Researcher: I want to know what makes a nanobody better against a BrnT family toxin from Alphaproteobacteria. Which surface does the starting design cover?
Target sequence: MDDRWTWDPIKAERNLAKHRVSFELAALVFQDPMQLTFDDPERSEMRFRTLGSVGGAVLVVAHTCPTETEPGRIISARRATPRERRMYHEKP
Starting nanobody: QVQLQESGGGLVQPGGSLRLSCAASGSTSRINRMGWYRQPPGKQREWVATINSRGFAFYADSVKGRFAISRDNAKNTVYLQMNDLKPEDTAVYYCNAIAGGLMSWGQGTQVTVSS

Co-folded model of the target and the binder:
Amino acid sequence: MDDRWTWDPIKAERNLAKHRVSFELAALVFQDPMQLTFDDPERSEMRFRTLGSVGGAVLVVAHTCPTETEPGRIISARRATPRERRMYHEKP
Amino acid sequence: QVQLQESGGGLVQPGGSLRLSCAASGSTSRINRMGWYRQPPGKQREWVATINSRGFAFYADSVKGRFAISRDNAKNTVYLQMNDLKPEDTAVYYCNAIAGGLMSWGQGTQVTVSS
Repeated sequence: MDDRWTWDPIKAERNLAKHRVSFELAALVFQDPMQLTFDDPERSEMRFRTLGSVGGAVLVVAHTCPTETEPGRIISARRATPRERRMYHEKP
Repeated sequence: QVQLQESGGGLVQPGGSLRLSCAASGSTSRINRMGWYRQPPGKQREWVATINSRGFAFYADSVKGRFAISRDNAKNTVYLQMNDLKPEDTAVYYCNAIAGGLMSWGQGTQVTVSS
């Protein structure tokens, strides 16, 4: 169990209703050795988007990053668009 | 835990070039991405460039076409080649990494672009 992730339970319920992705499922993205992480520079808080495969679906998770002293936060999660799936599978 | 050490900063004239290096040591078995942020004098820290685990590189608009990030996985080192430097590029440049699921920062290296 990865205890380095936390989230707002109200946001998790809204995300599940809107996107049909639970944050418990989203956290599994970080176990994907092929995960692909992007910086999200539009915010003062350091945020990231990570693409990863869970149960045959590619998900996109918006999150902060854990440090030694602070857990990471899951902010939103959804299924990848076709463009994002191509990027997940694309060679550099 | 990963430790990050930057090098290559210095004083350069406008139009000049510098190459920054960031060497990762310690628990380096899985580096998800490495990147550079910078903090100009009196301003907030801002993103510069990132290279992820697949070698995809991304750049802030202000540096695109002038800066190139690259990675040597065997050495756990990332490089930032900075060309056509401008006074606006003056900043402390920080290496930043996500490794083993944890974010780490270097101590920073000063880049000064001045006539």

Modeller: Mostly a greasy strand surface, with the target's Leu36, Phe38 and Phe48 at its centre and Asp39 as a charged spot. Around it lie loops carrying Arg4, Met34, Gln35, Met46 and Cys65 to Glu68, and the C-terminal stretch from Met87 to Pro92. The binder's CDR2 sits over Leu36 and the C-terminal stretch, CDR3 over Phe48, Met46 and the Cys65 loop, and Arg33 in CDR1 forms a salt bridge with Asp39. Numbers simply count along each chain, not by an antibody scheme. Structures and binding outcomes here are all computed by a prediction model; no assay has measured them.

Researcher: I'll call the best design so far the reference. Start in CDR2: is binding impaired by Asn52→Tyr with Gly55→Arg?

Modeller: Yes, severely impaired, by prediction. In the reference, Asn52 packs against the target's Leu36 and Gly55 only grazes Pro92. The mutant has no placement the model trusts, so its new contacts can't be read. Tyr52 may simply be too bulky beside Leu36, but Arg55 could share the blame. The reference stays.

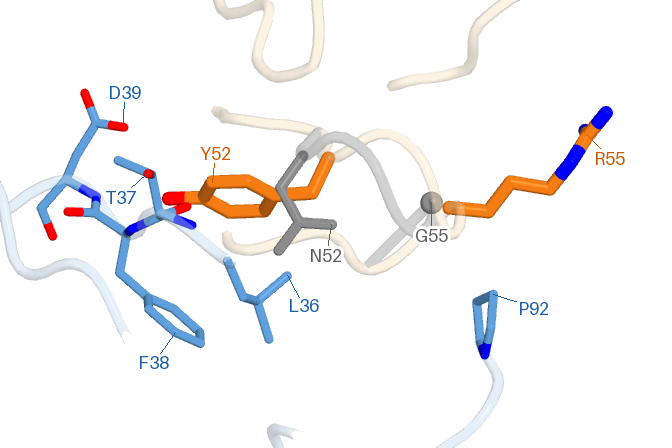
Asn52→Tyr and Gly55→Arg in orange over the old side chains in gray, laid onto the earlier design's pose, with the target's Leu36, Asp39 and Pro92 among the residues in blue. Each close-up shows one of several predicted models, with close polar atoms joined by dashes; the text goes by what most predictions agree on, which may be fewer bonds.

Researcher: Might the Arg54→Ile, Phe56→Lys, Phe58→Tyr variant, all CDR2, be expected to bind the target more poorly?

Modeller: Yes, poorer binding is expected. Arg54 hydrogen-bonds to the target's backbone at Met34 and Tyr88; Ile54 keeps only packing, on Leu36 and Pro92. Phe56 spreads over Leu36, Met87 and the C-terminal stretch, whereas Lys56 has just a salt bridge with Glu90. Tyr58 still packs on Phe38. A likely reason is that Ile54 has no polar group to replace Arg54's hydrogen bonds. The reference is unchanged.

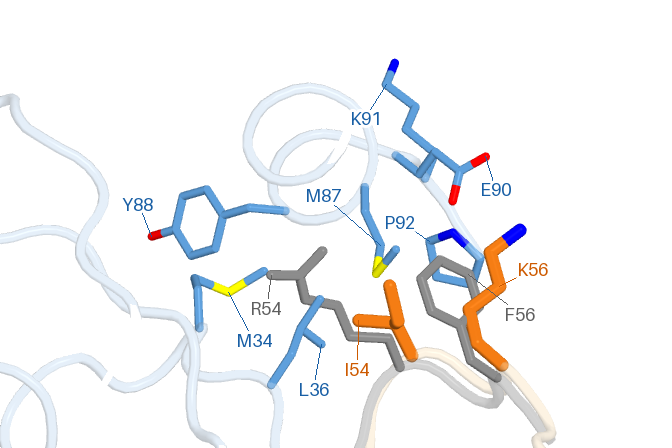
Arg54→Ile and Phe56→Lys, with the target's Met34, Leu36, Tyr88 and Glu90 among the residues drawn.

Researcher: Does Asn32→Tyr in CDR1, together with Phe56→Leu in CDR2, compromise recognition of the target?

Modeller: No, predicted recognition is about the same. Tyr32 swaps Asn32's hydrogen bond to the target's Gln35 for packing on Pro33 and Gln35. Leu56 loses every steady contact Phe56 had, while the binder's Arg33 gains packing on Phe48. Those gains may offset the loss, though the contacts don't settle it. With no improvement, the reference stays.

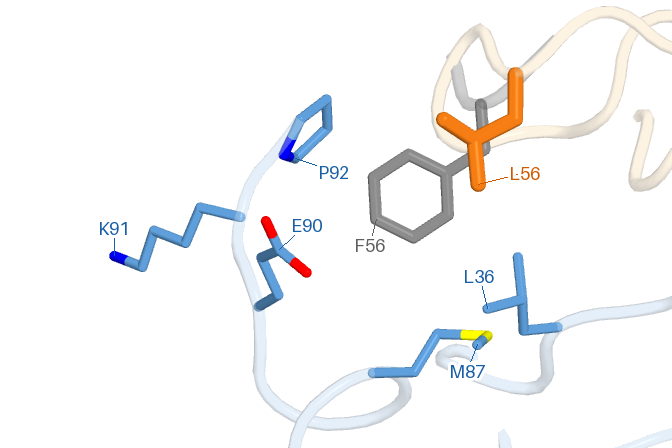
Phe56→Leu, with the target's Leu36, Met87, Glu90, Lys91 and Pro92.

Researcher: Suppose Arg54→Phe and Gly55→Asn in CDR2, and Leu102→His in CDR3, were present. Would this binder become a poorer binder of the target?

Modeller: Yes, a far poorer one, according to the model, which finds no reliable pose. At stake are Arg54's hydrogen bonds to the backbone of Met34 and Tyr88, and Leu102's packing on the target's Arg4, Pro66 and Thr67. Phe54 offers bulk but can't hydrogen-bond through its side chain, which may contribute. The three substitutions can't be separated, and the reference stays.

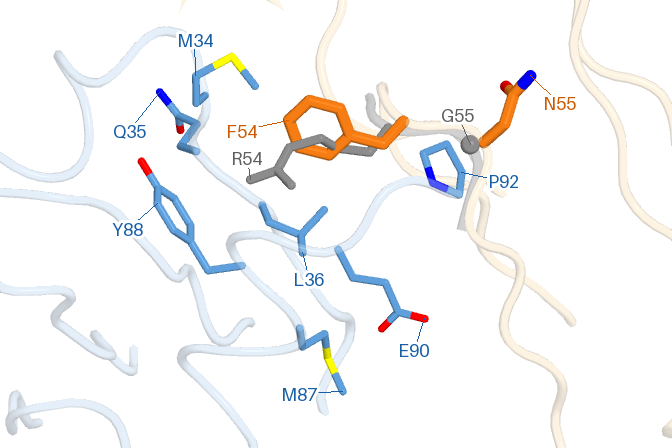
Arg54→Phe and Gly55→Asn laid onto the earlier design's pose, with the target's Met34, Leu36 and Tyr88 among the residues drawn.

Researcher: Is binding impaired by Arg33→Glu in CDR1, Asn52→Tyr in CDR2 and Leu102→Ile in CDR3?

Modeller: Yes, the predicted impairment is large, and again no pose is dependable. Arg33 pairs with the target's Asp39, Asn52 touches Leu36, and Leu102 packs by Pro66. Glu33 would set a negative charge near a negative Asp39, a plausible cause of trouble, though Tyr52 and Ile102 changed too. The reference is kept.

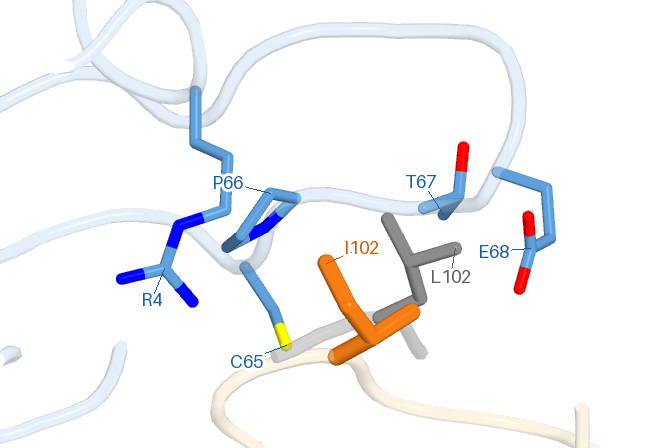
Leu102→Ile, with the target's Arg4, Cys65, Pro66, Thr67 and Glu68.

Researcher: Might the Arg54→Pro, Met103→Arg variant, one change in CDR2 and one in CDR3, be expected to bind more poorly?

Modeller: Yes, the model expects poorer binding, and the binder shifts to a different pose. Pro54 now packs on the target's Thr37 and Phe48. Met103 had nestled among Met46, Phe48, Cys65 and Thr67, with a backbone-to-backbone hydrogen bond to Pro66; Arg103 lies against Lys91 instead. A charged side chain probably suits that greasy pocket badly. The reference stands.

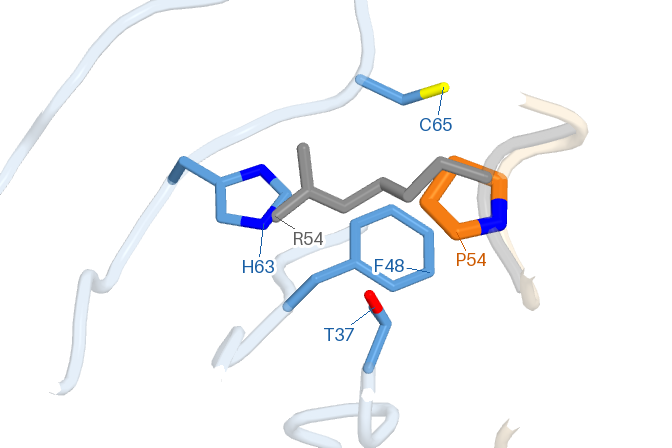
Arg54→Pro in the new pose, with the old binder laid onto it and the target's Thr37, Phe48, His63 and Cys65.

Researcher: Does the trio Arg54→Tyr, Phe56→Tyr and Met103→Leu compromise recognition of the target?

Modeller: No, recognition is predicted to improve. Tyr54 keeps the hydrogen bonds to the backbone of Met34 and Tyr88, and adds packing on the target's Tyr88 and Lys91. Tyr56 covers less than Phe56 did, holding Leu36 and Met87. Leu103 keeps the backbone bond to Pro66 and its packing on Met46 and Cys65. Tyr54's mix of polar group and aromatic ring may help, though credit is shared. All three substitutions enter the reference.

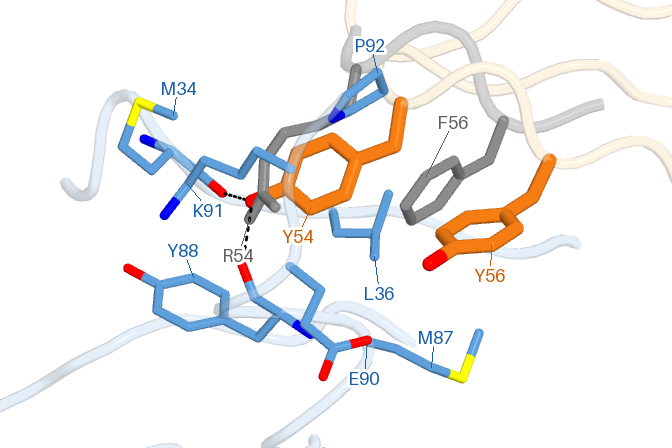
Arg54→Tyr and Phe56→Tyr, with the target's Met34, Leu36, Met87, Tyr88 and Lys91 among the residues drawn.

Researcher: Suppose Ile98→Phe, Leu102→His and Leu103→Tyr, all in CDR3, were present. Would this become a poorer binder?

Modeller: Yes, a poorer one by prediction, in a different pose. Ile98 leaves the target's Phe48 and Cys65, and Phe98 lands on Leu36, Phe38 and Met87. His102 merely brushes Glu90, and Tyr103 moves to the C-terminal stretch from Glu90 to Pro92. The larger rings perhaps don't fit where Ile98 and Leu103 sat. The reference remains.

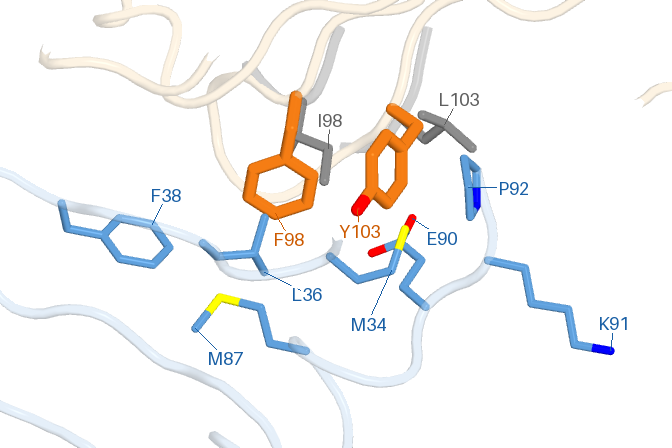
Leu103→Tyr and Ile98→Phe in the new pose, with the old binder laid onto it and the target's Leu36, Phe38, Met87 and Lys91 among the residues drawn.

Researcher: Is binding impaired by Arg33→Lys in CDR1, Tyr56→Asp in CDR2 and Leu103→Arg in CDR3?

Modeller: Yes, badly, in the model's view, and no trustworthy pose emerges. Lys33 keeps the positive charge that Arg33 offers the target's Asp39. Asp56 and Arg103, however, put charges where Tyr56 met Leu36 and Met87 and where Leu103 met Met46 and Cys65, a likely burden. The reference is untouched.

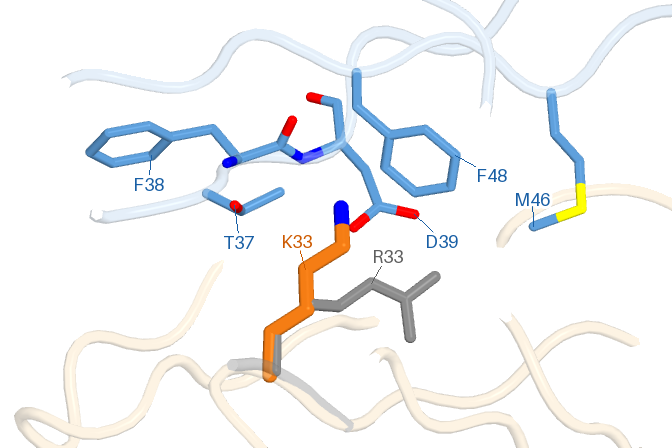
Arg33→Lys laid onto the earlier design's pose, with the target's Asp39, Met46 and Phe48 among the residues drawn.

Researcher: Might the Arg33→Asn, Tyr54→Leu variant, changed in CDR1 and CDR2, be expected to bind more poorly?

Modeller: Yes, much poorer binding is expected. Asn33 hydrogen-bonds to the backbone of the target's Thr37 but loses the salt bridge with Asp39, since it carries no charge. Leu54 retains only packing on Lys91, without Tyr54's hydrogen bonds, and the binder's Tyr56 lets go of Met87. Either loss could matter. The reference stays.

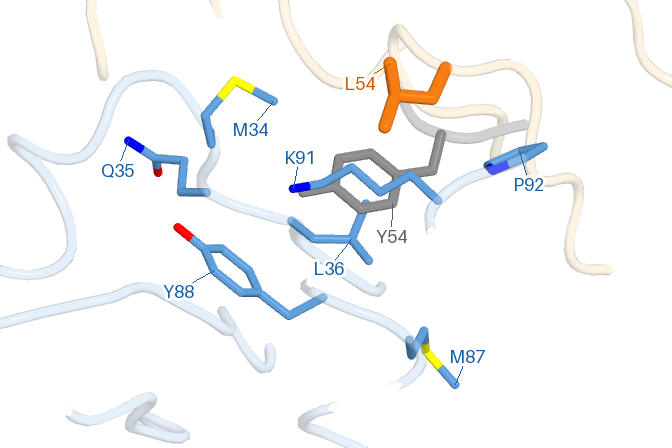
Tyr54→Leu, with the target's Met34, Leu36, Tyr88 and Lys91 among the residues drawn.

Researcher: Do Asn52→Met and Phe58→Ile in CDR2, with Gly101→Leu in CDR3, compromise recognition?

Modeller: Yes, recognition is predicted to suffer. Met52 gives up Asn52's hydrogen bond to the backbone of Thr37, and packs on the target's Thr37 and Phe38. Ile58 loses Phe38. Leu101 gains Trp5 and Phe30, yet Tyr54 loses both its hydrogen bonds. Leu101's bulk may disturb the fit, but that isn't isolated. The reference is retained.

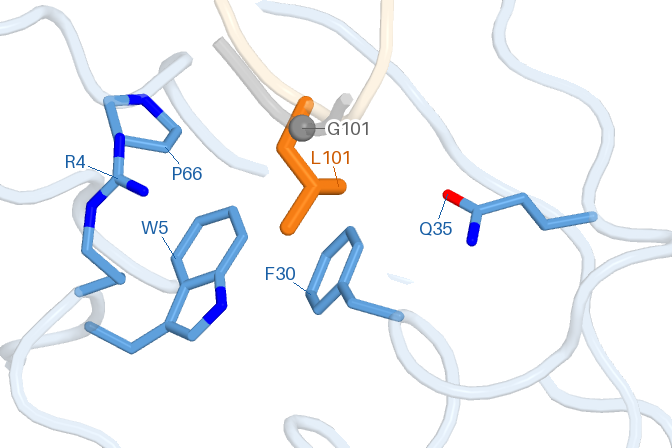
Gly101→Leu, with the target's Arg4, Trp5, Phe30, Gln35 and Pro66.

Researcher: Suppose Met34→Thr in CDR1, Phe58→Asp in CDR2 and Gly101→Ser in CDR3 were present. Would this be a poorer binder?

Modeller: No, a better one, the model predicts. The contacts don't explain why. Position 34 touches nothing steadily before or after, and Asp58 abandons Phe38. Ser101 does pack on the target's Pro66, but the binder's Tyr37 loses a hydrogen bond to Asp39, and its Arg30 now sits near the like-charged Arg4. All three substitutions join the reference.

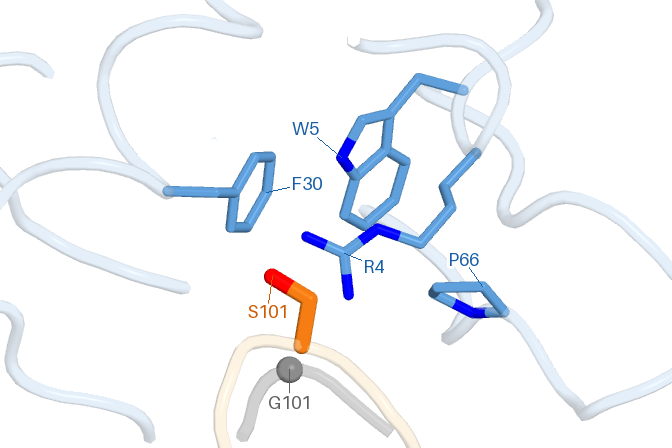
Gly101→Ser, with the target's Arg4, Trp5, Phe30 and Pro66.

Researcher: Is binding impaired by Tyr56→Asn in CDR2, plus Gly100→Tyr and Ser101→Tyr in CDR3?

Modeller: Yes, impaired, by prediction. Tyr101 gathers contacts with the target's Arg4, Trp5, Phe30 and Pro66, and Tyr100 packs on Pro33 but loses Gly100's backbone hydrogen bond to Arg4. Meanwhile Asn56 barely reaches Met87, where Tyr56 covered Leu36, Phe38, Met87 and Pro92. Small, polar Asn probably can't replace that ring. The reference stays.

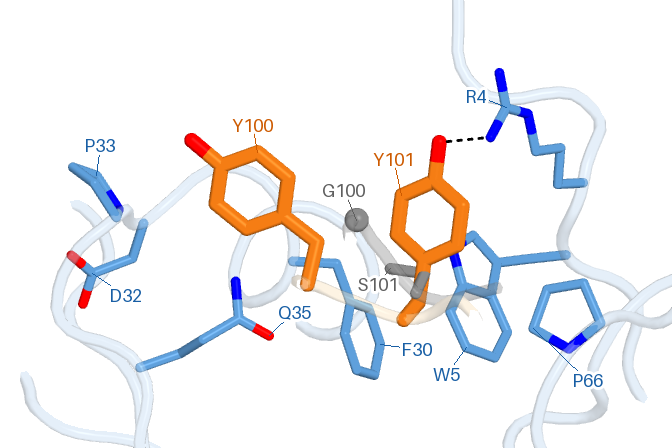
Ser101→Tyr and Gly100→Tyr, with the target's Arg4, Trp5, Phe30, Pro33 and Pro66 among the residues drawn.

Researcher: Might the Asn32→Thr, Asn96→Ile, Leu102→Ile variant, changed in CDR1 and twice in CDR3, bind more poorly?

Modeller: Yes, far more poorly, the model expects, with no credible pose. Asn32 had hydrogen-bonded to the target's Gln35, Asn96 grazed Met46, and Leu102 packed on Thr67. With the new contacts unreadable, the cause stays open. The reference is kept.

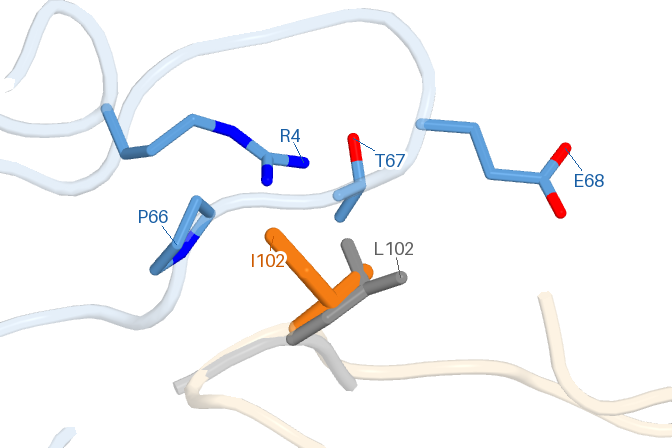
Leu102→Ile, with the target's Arg4, Pro66, Thr67 and Glu68.

Researcher: Does combining Arg33→Pro in CDR1, Ser53→Phe in CDR2 and Ser101→Asp in CDR3 compromise recognition?

Modeller: Yes, predicted recognition collapses, and the pose can't be trusted. Arg33 pairs with the target's Asp39 and packs on Thr37 and Phe48; Ser53 lightly touches Gln35; Ser101 packs on Pro66. Pro33 has no charge to offer Asp39, a probable part of the loss. The reference holds.

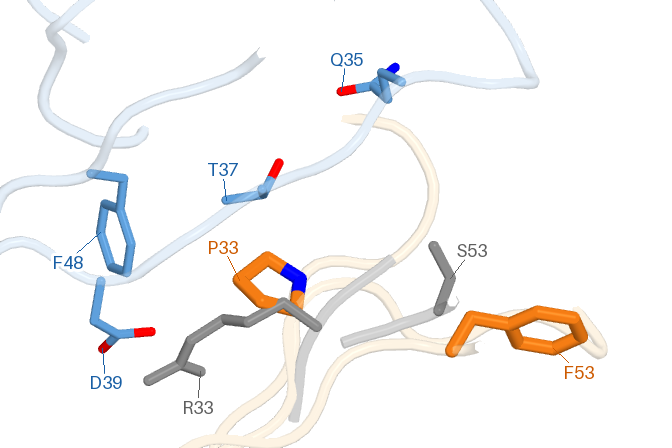
Arg33→Pro and Ser53→Phe laid onto the earlier design's pose, with the target's Gln35, Thr37, Asp39 and Phe48.

Researcher: Suppose Arg30→Ser and Arg33→Asp in CDR1, with Ala57→Ile in CDR2, were present. A poorer binder?

Modeller: Yes, a far poorer one by prediction. Ser30 removes the like charge near the target's Arg4, and position 57 has no steady contact either way. Asp33, though, faces Asp39 with the same negative charge where Arg33 made a salt bridge, which looks the likeliest culprit. The reference stays.

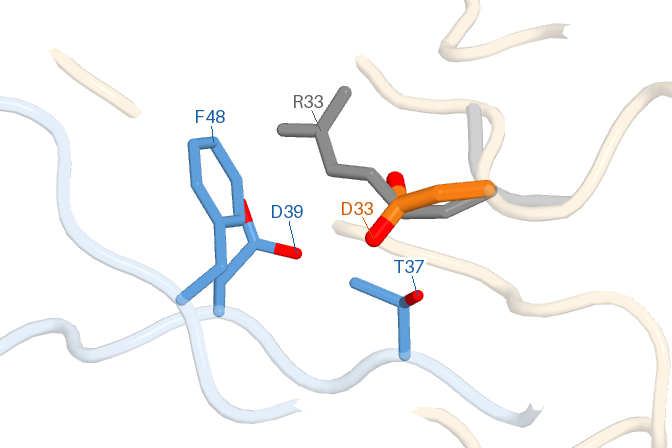
Arg33→Asp, with the target's Thr37, Asp39 and Phe48.

Researcher: Is binding impaired by Asn32→Thr in CDR1 with Leu102→Tyr in CDR3?

Modeller: Not at all; it's predicted to be enhanced. Thr32 gives up the hydrogen bond to the target's Gln35 but still packs there. Tyr102 packs on Arg4, Pro66 and Thr67, where Leu102 held only Thr67, and the neighbouring Ser101 gains a hydrogen bond to Arg4. Tyr102's larger aromatic surface may help. Both substitutions enter the reference.

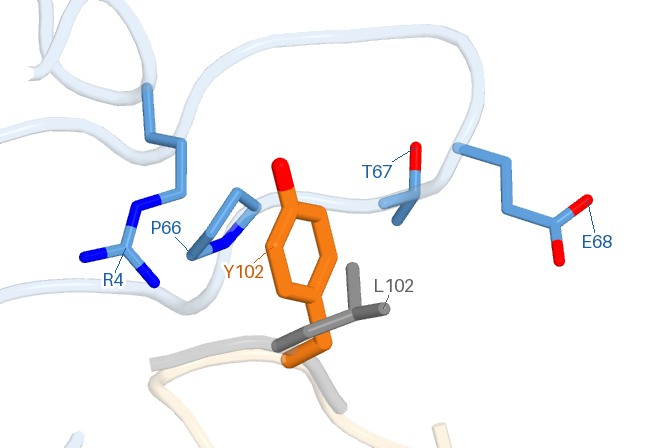
Leu102→Tyr, with the target's Arg4, Pro66, Thr67 and Glu68.

Researcher: Might the Tyr56→Trp, Leu103→Ile variant, changed in CDR2 and CDR3, be expected to bind more poorly?

Modeller: Yes, poorer binding is expected. Trp56 keeps the target's Leu36, Phe38 and Met87 but trades Pro92 for Glu90, and Ile103 still packs on Met46 and Cys65. Contacts this similar don't explain the drop. The reference is unchanged.

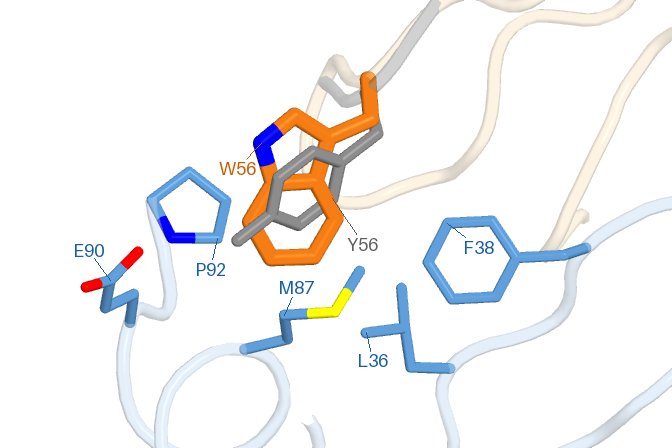
Tyr56→Trp, with the target's Leu36, Phe38, Met87, Glu90 and Pro92.

Researcher: Which design finishes best, then?

Modeller: The mutant that brought in Thr32 and Tyr102, on top of the earlier gains Thr34, Tyr54, Tyr56, Asp58, Ser101 and Leu103. It is predicted to bind far better than the start.
Final nanobody: QVQLQESGGGLVQPGGSLRLSCAASGSTSRITRTGWYRQPPGKQREWVATINSYGYADYADSVKGRFAISRDNAKNTVYLQMNDLKPEDTAVYYCNAIAGSYLSWGQGTQVTVSS

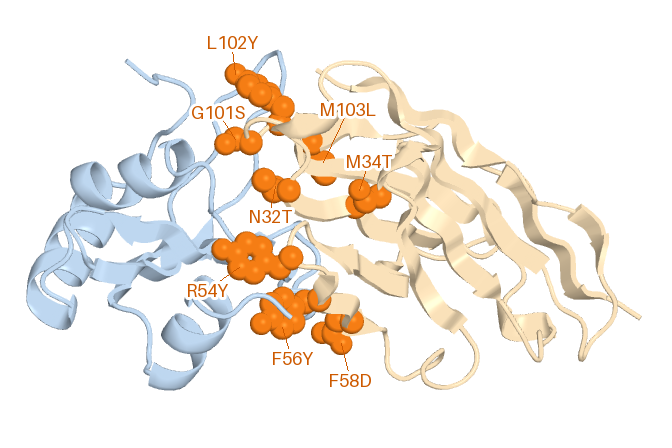
The whole final complex, with the target in pale blue, the binder in pale orange and the side chains that differ from the start as orange spheres.

Researcher: So what does this target want from a binder?

Modeller: The predictions favor Arg at 33, facing the target's Asp39. Glu, Asp, Asn, Pro and even Lys there all came in mutants that fare far worse, though always with other changes. At 54 they favor Tyr, which combines hydrogen bonds to the backbone of Met34 and Tyr88 with packing; Ile, Leu, Phe and Pro all appear in losing combinations. At 56, an aromatic of moderate size suits the Leu36 and Met87 surface. Asp, Asn, Lys and Trp accompany losses, but Leu once came through level.

In CDR3, position 103 wants a compact greasy side chain, with Leu favored over Arg or Tyr, and less certainly over Ile. Position 102 favors Tyr by the Pro66 loop, while His and Ile appear only in failures. Small Ser is favored at 101 over Leu, Tyr or Asp, and Asn52 is best left alone.

Avoid charges in the greasy pockets and a negative charge facing Asp39, and don't count contacts as proof: Tyr101 gained several in a mutant that still lost. Since most substitutions came in groups, these are leanings, not rules.